Target, an archaeal 16S rRNA aminocarboxypropyltransferase: MELHVRYEGDDDPTKCTARKLARFDLTELHRTDRAAPRGVILNPHADQALSPADAPRAEDRGLVALDCSWESAERAMFTLGGIHRALPFLVAGNPVNFGRPMELTTVEALAAALCIFGQDAYAEEILSKFTWGHTFLELNEEPLRRYAECEDSAEVVAVQGEYLDRE

Starting binder, a nanobody: QVQLQESGGGLVQPGGSLRLSCAASGSTFELPNMGWYRQDPGKGRELVALIANNGFIFYAGSVKGRFTISRDNAKNTVYLEMSSLKPEDTAVYYCNAMLALDLLNAKFFWGQGTQVTVSS

Computed backbone of the complex, before any changes:
């Protein structure tokens, strides 16, 4: 499964887990919508949650994370081809947003999708480039395992409801 | 630079209780995340509980409802109150702290461990 990042970056190295992944040849960066593959697009504006049902498309066409502003991600719903999906409820393991709902770095977003697709070893590999990467998997072990056991988006949404009310 | 000292381990019967303490020293800054890991003989280390300055608390499913984590920032100390202990809770318990530098960099600090044994 090929990993891609559509990013707006002005090359700020302190903000960009995607740049670190690219230096290790673990992801391909794209500065334009046209350059990005029409695969599965991780987009918080999507109406449908990511599920295991999306794995064949991601394997065939690639998995794309958005590393851009909230407003740019909204425009990408109309300008970036592929199937757009929102990640289900997860908590951040990164040191800046630790424990905050949905405040994921790009590497965390990609790793979450890989886990949901049953690619746990690959998720571990990309997170291993960060000293804190293991924490993301440890915090989210149960919800990620349960999301990966779902058949489709509706089941993922049902499972995430158990975590939205926990506080 | 940061030093973590665990205490409170020991031998207890099934159904018993223990309180673990971890005192942090040697730092002039607040540690945002502290917690407990444990390692069973012959197995890998697993996360047990975490507590952050922002109020976030996490428990592993295997201990939820039985263990309580808390911290006293004035003493730079984190506590793990363990109740309804089971033989499968037997492990070396390690205190852990994470210092955030930025999104790419963090430092982790570990204590030397304290043995908890649950046996009749």
């Amino acid at each position: 499964m090929e990993l891609h990042v559509r990013y707006e970056g002005d090359d700020d190295p302190t903000k960009c887990t995607a740049r670190k992944l690219a230096r290790f040849d673990l992801t391909e960066l794209h500065r334009t919508d046209r350059a990005a593959p029409r695969g599965v697009i991780l987009n918080p504006h999507a109406d449908q949650a990511l599920s295991p049902a999306d794995a064949p498309r991601a394997e065939d066409r690639g998995l794309v994370a958005l590393d851009c502003s909230w407003e740019s991600a909204e425009r990408a719903m109309f300008t970036l081809g592929g199937i757009h999906r929102a990640l289900p409820f997860l908590v951040a393991g990164n040191p800046v947003n630790f424990g905050r709902p949905m405040e994921l770095t790009t590497v965390e977003a990609l790793a979450a999708a890989l886990c949901i697709f049953g690619q746990d070893a690959y998720a571990e590999e990309i997170l291993s480039k960060f000293t804190w990467g293991h924490t993301f998997l440890e915090l989210n072990e149960e919800p990620l395992r349960r999301y990966a056991e779902c058949e489709d988006s509706a089941e993922v949404v049902a499972v995430q409801g158990e975590y939205l009310d926990r506080e | 630079q940061v030093q973590l000292q665990e205490s409170g381990g020991g031998l207890v019967q099934p159904g018993g209780s223990l309180r673990l303490s971890c005192a942090a020293s040697g730092s002039t800054f607040e540690l945002p995340n502290m917690g407990w890991y444990r390692q069973d003989p012959g197995k890998g280390r697993e996360l047990v509980a975490l507590i952050a300055n922002n109020g976030f608390i996490f428990y592993a499913g295997s201990v939820k409802g039985r263990f309580t984590i808390s911290r006293d920032n004035a003493k730079n100390t984190v506590y793990l109150e363990m109740s309804s202990l089971k033989p499968e809770d037997t492990a070396v318990y390690y205190c852990n702290a994470m210092l955030a530098l930025d999104l790419l960099n963090a430092k982790f600090f570990w204590g030397q461990g304290t043995q908890v044994t649950v046996s009749s």

The target site combines loops carrying Lys15, Pro95, Phe98 and Thr131 with a helical stretch bearing Trp132, His134, Glu138 and Leu139. The nanobody meets it with its three binding loops, CDR1 to CDR3, and part of its framework. Numbering runs sequentially along each chain, without an antibody scheme.

All structures and outcomes here are computed from predicted complexes, assessed where the proteins meet, and none is measured. Each round mutates the parent, meaning the best nanobody so far.

## Round 1

Q: What does Pro32Leu + Phe56Gln, in CDR1 and CDR2, do to the starting design?

A: It brings a predicted loss, so the parent stays. Phe56 lies against target Phe98, Gly99 and Leu139, whereas glutamine keeps only Gly99. Binder Asn54 also loses its hydrogen bond to the target's Phe98 backbone, and binder Tyr37 stops packing against target Glu138. Position 32 has no stable contact either way, which points to the missing ring without proving it responsible.

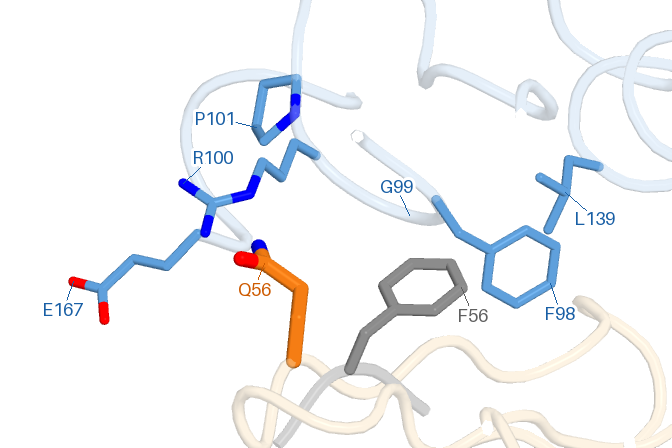
Phe56Gln near target Phe98, Gly99 and Leu139, with the old side chain gray, the new one orange and target residues blue. Here and below, any dashes link polar atoms that lie close in one sampled model; the discussion ignores those that don't recur across predictions.

## Round 2

Q: How does Ala106Arg, in CDR3, fare?

A: It is predicted to bind far worse and is dropped. Ala106 nestles against target Pro95 and Trp132, with a backbone hydrogen bond to target Thr131. The arginine variant cannot be placed reliably. A backbone held this close probably leaves little room for a long, charged side chain.

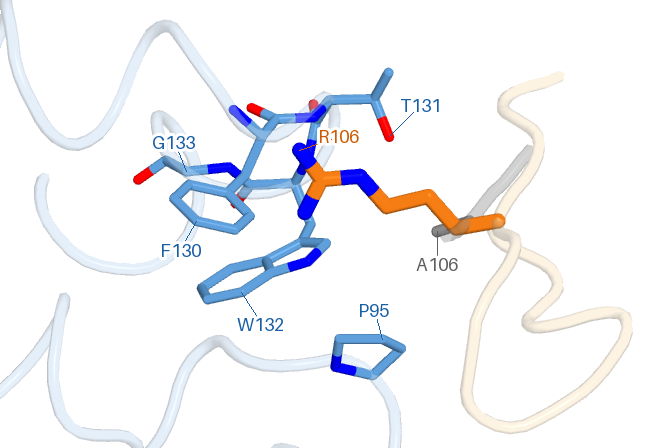
Ala106Arg laid onto the parent's pose, beside target Pro95, Thr131 and Trp132.

## Round 3

Q: What follows from Phe58Leu + Ala106Ser, in CDR2 and CDR3?

A: The pair underperforms badly in silico, leaving the parent in place. Phe58 normally touches target Leu139, and Ala106 touches target Pro95 and Trp132, but the variant's position is too uncertain to assign contacts. Either removing the ring or putting a hydroxyl among nonpolar neighbors could be the cause.

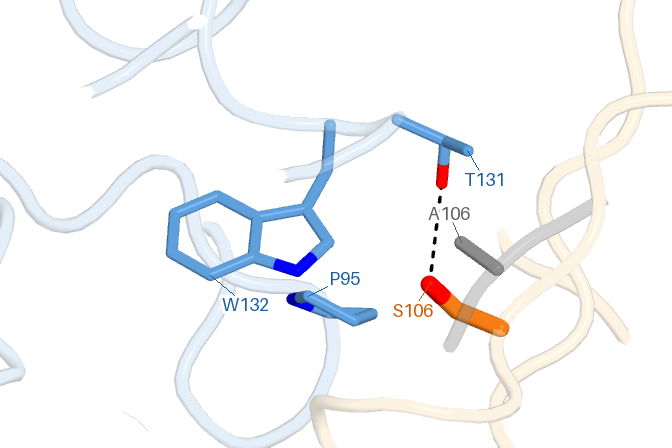
Ala106Ser with target Pro95, Thr131 and Trp132.

## Round 4

Q: How does Pro32Leu + Leu103Ala, in CDR1 and CDR3, compare with the parent?

A: It gives a predicted gain, and both mutations are carried forward. Leu103 touches target Lys15, Asn94 and Val96 and makes a backbone hydrogen bond to target Trp132; alanine retains only Lys15. Position 32 still has no stable contact, while binder Phe56 picks up target Val91. These contacts do not readily explain the gain, and neither mutation can be credited alone.

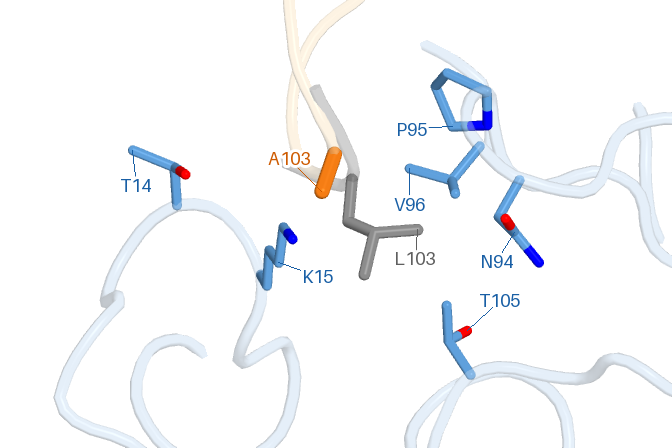
Leu103Ala with target Lys15, Asn94 and Val96.

## Round 5

Q: What happens when Met98Lys puts a positive charge in CDR3?

A: A large predicted loss follows, and methionine stays. Binder Met98 rests against target Phe98, while lysine lies against target Thr135 instead. Methionine's nonpolar, sulfur-containing chain suits an aromatic ring, so giving up that contact may be costly, at least in this parent.

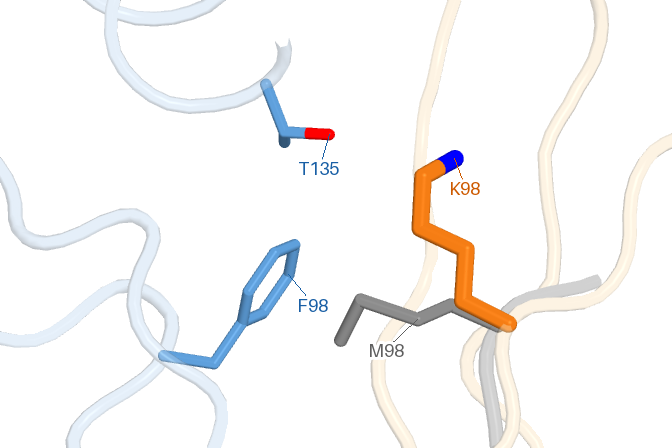
Met98Lys with target Phe98 and Thr135.

## Round 6

Q: What is the effect of Asn33Ala, in CDR1?

A: It is expected to help, and Ala33 joins the parent. Both side chains touch target Phe98, so the partner is unchanged. A plausible reading is that a methyl group suits the ring better than a polar amide, which must shed water to be buried.

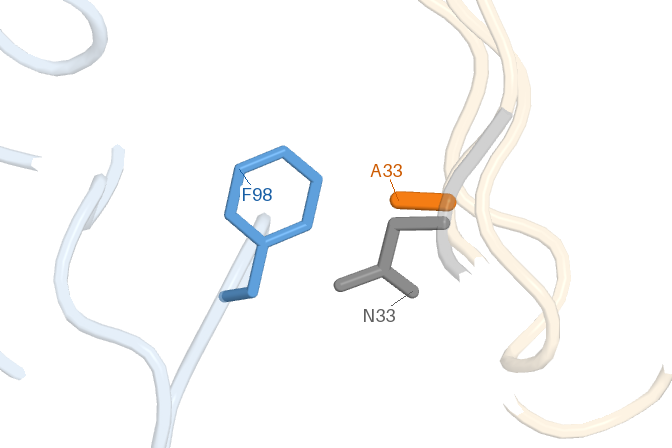
Asn33Ala beside target Phe98.

## Round 7

Q: What does Phe56Gln do on its own?

A: It is predicted to diminish binding sharply, so Phe56 remains. The ring's contacts with target Phe98, Gly99 and Leu139 give way to glutamine touching target Arg100. Binder Asn54 again loses its hydrogen bond to the target's Phe98 backbone. This supports the suspicion from round 1: the ring seems both to cover a nonpolar patch and to position CDR2.

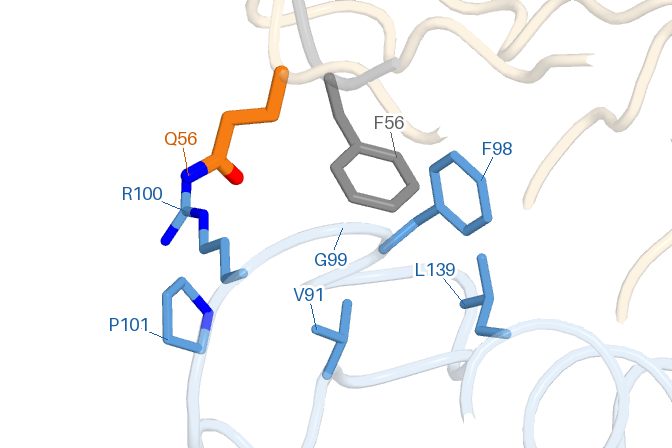
Phe56Gln with target Phe98, Gly99, Arg100 and Leu139.

## Round 8

Q: How do the larger side chains of Phe56Trp + Ala100Ile, in CDR2 and CDR3, perform?

A: Together they are expected to hurt greatly, and neither is kept. Tryptophan preserves the phenylalanine's contacts, adding target Val91 and a hydrogen bond to the target's Gly99 backbone. Isoleucine, like alanine, touches target Pro95. Elsewhere, however, target Phe98 loses its packing with binder Ala33 and its hydrogen bond with binder Asn54, and binder Ala106 leaves target Trp132. Extra bulk at either position may shift the surrounding loops.

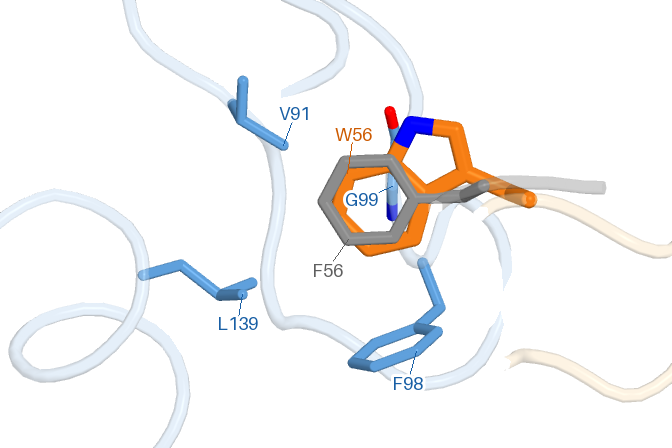
Phe56Trp with target Val91, Phe98, Gly99 and Leu139.

## Round 9

Q: What comes of Phe58Glu, in CDR2?

A: The variant is predicted to bind much worse and is set aside. Phe58 leans on target Leu139, but with glutamate no dependable arrangement emerges. A carboxylate is a poor partner for leucine, and nearby target Glu138 might repel it.

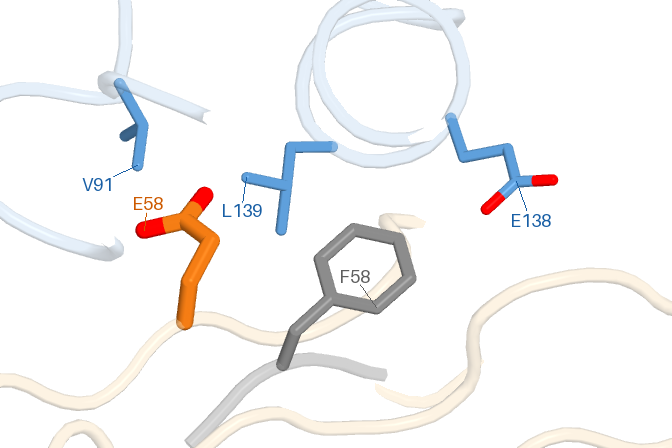
Phe58Glu with target Val91, Glu138 and Leu139.

## Round 10

Q: How does Met98Lys fare in the parent that carries Ala33?

A: Predicted binding is about unchanged, and the parent keeps methionine. The side chain again trades target Phe98 for target Thr135, and binder Ala33 also loses touch with that ring. The contacts do not explain why the cost seen in round 5 disappears. Since the two parents differ only at position 33, the mutation's effect appears to depend on its surroundings.

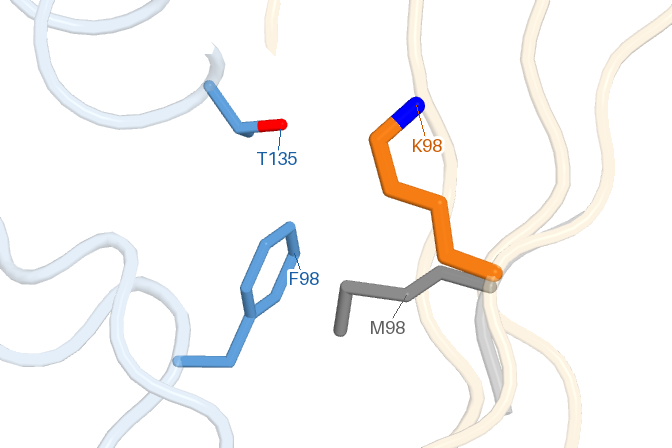
Met98Lys beside target Phe98 and Thr135.

## Round 11

Q: What does Asp102Glu, which lengthens an acidic side chain in CDR3, do?

A: It underperforms in silico, so aspartate stays. Asp102 only grazes target Pro95, and glutamate has no lasting contact. Around it, binder Leu104 moves from target Cys16 and Thr17 to target Pro95 and Val96. That proline also gains binder Met98 but loses binder Ala100. The reshuffling suggests that position 102 helps shape the loop.

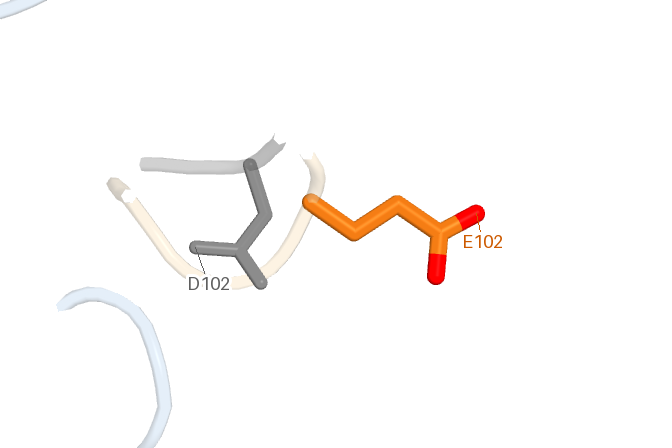
Asp102Glu, with no target residue close enough to be drawn.

## Round 12

Q: And what about Asp102Tyr?

A: The predicted loss is large, and the parent stands. Where aspartate lightly brushes target Pro95, tyrosine leaves the complex without a trustworthy model. So faint a contact hardly explains the result, but a role for aspartate in loop shape would fit both substitutions.

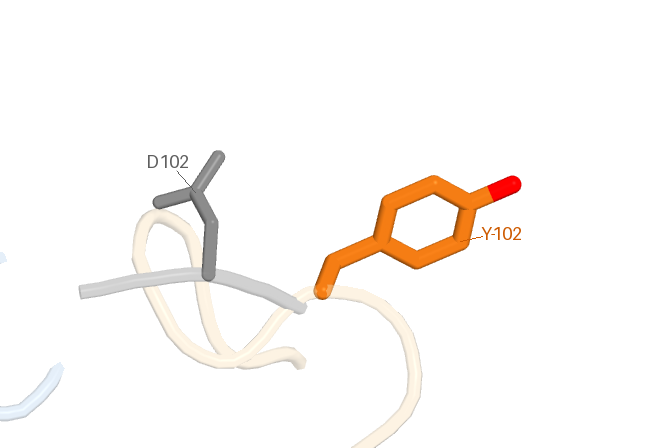
Asp102Tyr laid onto the parent's pose, with no target residue near enough to be drawn.

## Round 13

Q: How does Leu50Val, in CDR2, compare?

A: It comes out roughly level in silico and is not adopted. Valine reaches target Phe98 just as leucine does, although binder Phe108 loses contact with target Thr131. The shorter nonpolar side chain seems adequate beside the ring.

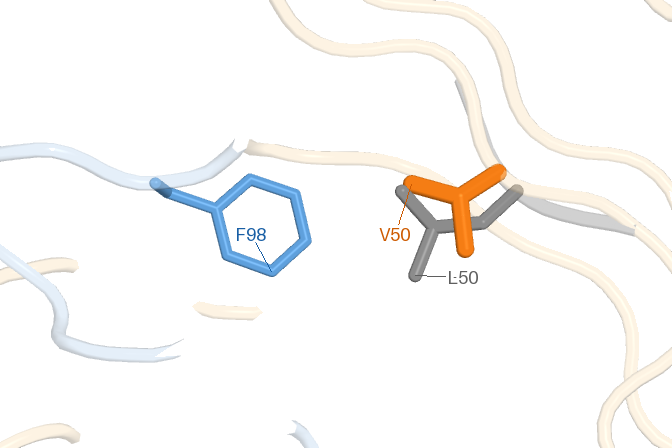
Leu50Val beside target Phe98.

## Round 14

Q: What results from Phe108Gly, in CDR3?

A: It is expected to hurt severely, so Phe108 is retained. Its ring spans target Thr131, Trp132 and His134, while the glycine variant finds no convincing placement. Removing the side chain probably both strips away this packing and loosens the loop.

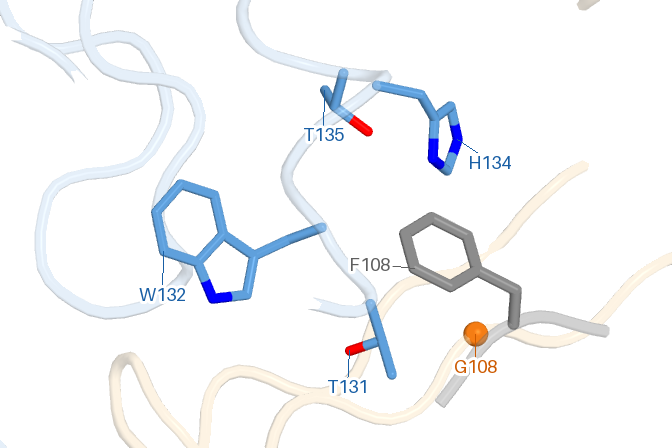
Phe108Gly with target Thr131, Trp132 and His134.

## Round 15

Q: What does Leu50Glu + Leu104Thr, in CDR2 and CDR3, bring?

A: It brings a steep predicted loss, and both leucines stay. Leu104 touches target Cys16, Thr17 and Phe130, with a backbone hydrogen bond to target Trp132. Threonine keeps all this, adds target Thr14 and Lys15, and hydrogen bonds to the Thr14 backbone. Binder Glu50 still meets target Phe98, but now presses a charge against the ring. That mismatch is a likely cause, though neither mutation is tested alone.

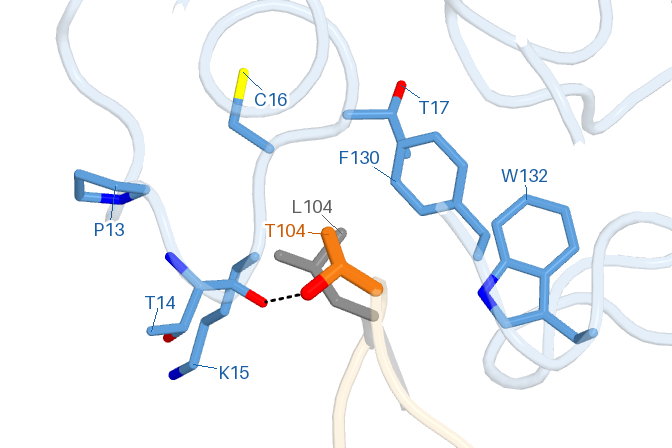
Leu104Thr with target Thr14, Lys15, Cys16, Thr17, Phe130 and Trp132.

## Round 16

Q: How does Phe58Tyr + Phe108Gly turn out?

A: It is predicted to bind far worse and is discarded. In the parent, Phe58 covers target Leu139 and Phe108 covers target Thr131, Trp132 and His134; the variant's contacts cannot be read with confidence. Phe108Gly alone already causes a large predicted loss, so this says little about tyrosine at position 58.

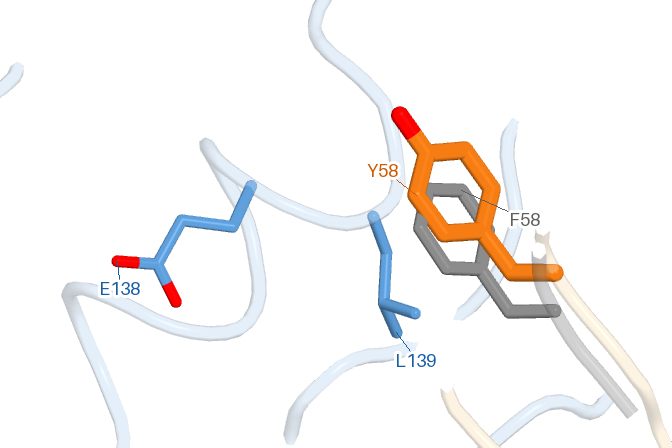
Phe58Tyr with target Glu138 and Leu139.

## Round 17

Q: What is the effect of Ala106Leu, a nonpolar substitution in CDR3?

A: It is predicted to diminish binding greatly, and alanine remains. Ala106 touches target Trp132 and holds its backbone hydrogen bond to target Thr131, whereas the leucine variant has no well-defined fit. Arginine, leucine and serine (the last in a pair) all underperform in silico, suggesting that space is the constraint.

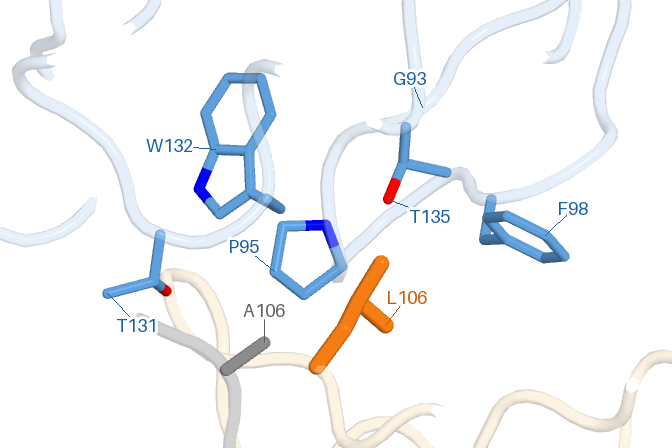
Ala106Leu with target Pro95, Thr131 and Trp132.

## Round 18

Q: What happens with Ala100Val, in CDR3?

A: It is predicted to boost binding and is carried forward. Valine keeps alanine's contact with target Pro95, and binder Leu32 now reaches target Pro95 and Phe98. Binder Lys64 also no longer sits near the like charge of target Arg166. These changes may outweigh the packing lost between binder Leu104 and target Thr17, and between binder Ala106 and target Trp132. Modest extra bulk seems to suit this spot; isoleucine, tried only alongside Phe56Trp, cannot be judged separately.

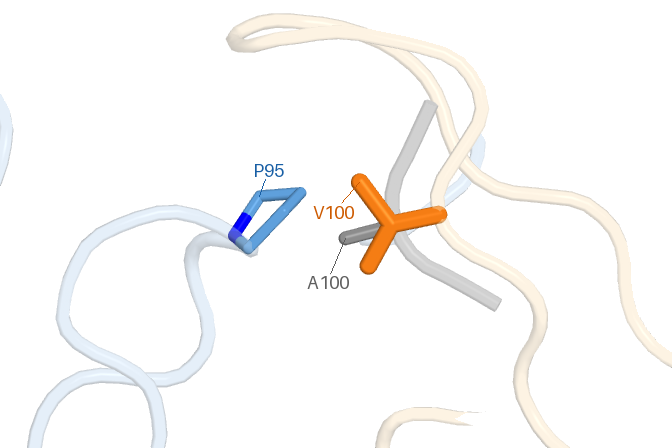
Ala100Val beside target Pro95.

## What the target wants

The best design carries Pro32Leu + Asn33Ala + Ala100Val + Leu103Ala. It is predicted to bind far better than the start, with a confidently modelled interface.

Its sequence: QVQLQESGGGLVQPGGSLRLSCAASGSTFELLAMGWYRQDPGKGRELVALIANNGFIFYAGSVKGRFTISRDNAKNTVYLEMSSLKPEDTAVYYCNAMLVLDALNAKFFWGQGTQVTVSS

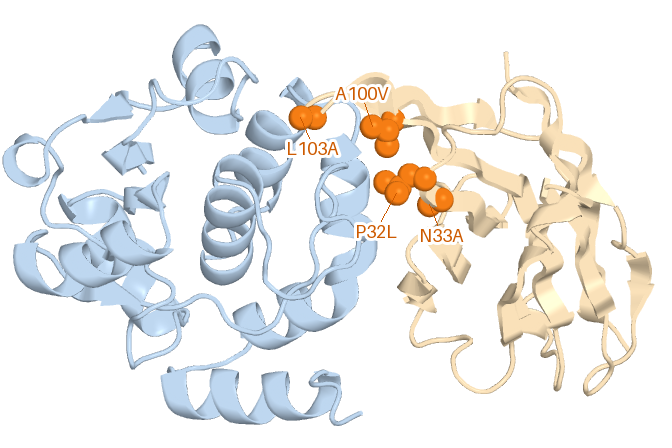
The whole final complex, with the target pale blue, the binder pale orange and side chains that differ from the start as orange spheres.

The predictions favor a nonpolar surround for target Phe98 and Pro95, supplied by binder Leu32, Ala33, Leu50, Ala52, Met98 and Val100. They favor phenylalanine at binder positions 56 and 58, over target Leu139, and at binder position 108, against target Trp132 and His134. Hydrogen bonds complete the modelled interface: binder Tyr37 to target Glu138, binder Asn54 to the target's Phe98 backbone, and the backbones of binder Leu104 and Ala106 to target Trp132 and Thr131, respectively.

Within the binder, the predictions also favor keeping alanine at 106 and aspartate at 102, while tolerating valine at 50. They argue against removing the aromatic rings, and against glutamate at 58 and probably at 50. Lysine at 98 is at best neutral in silico. Contacts added by one side chain are worth weighing against what its neighbors lose, since the predictions favor the fit of the whole interface.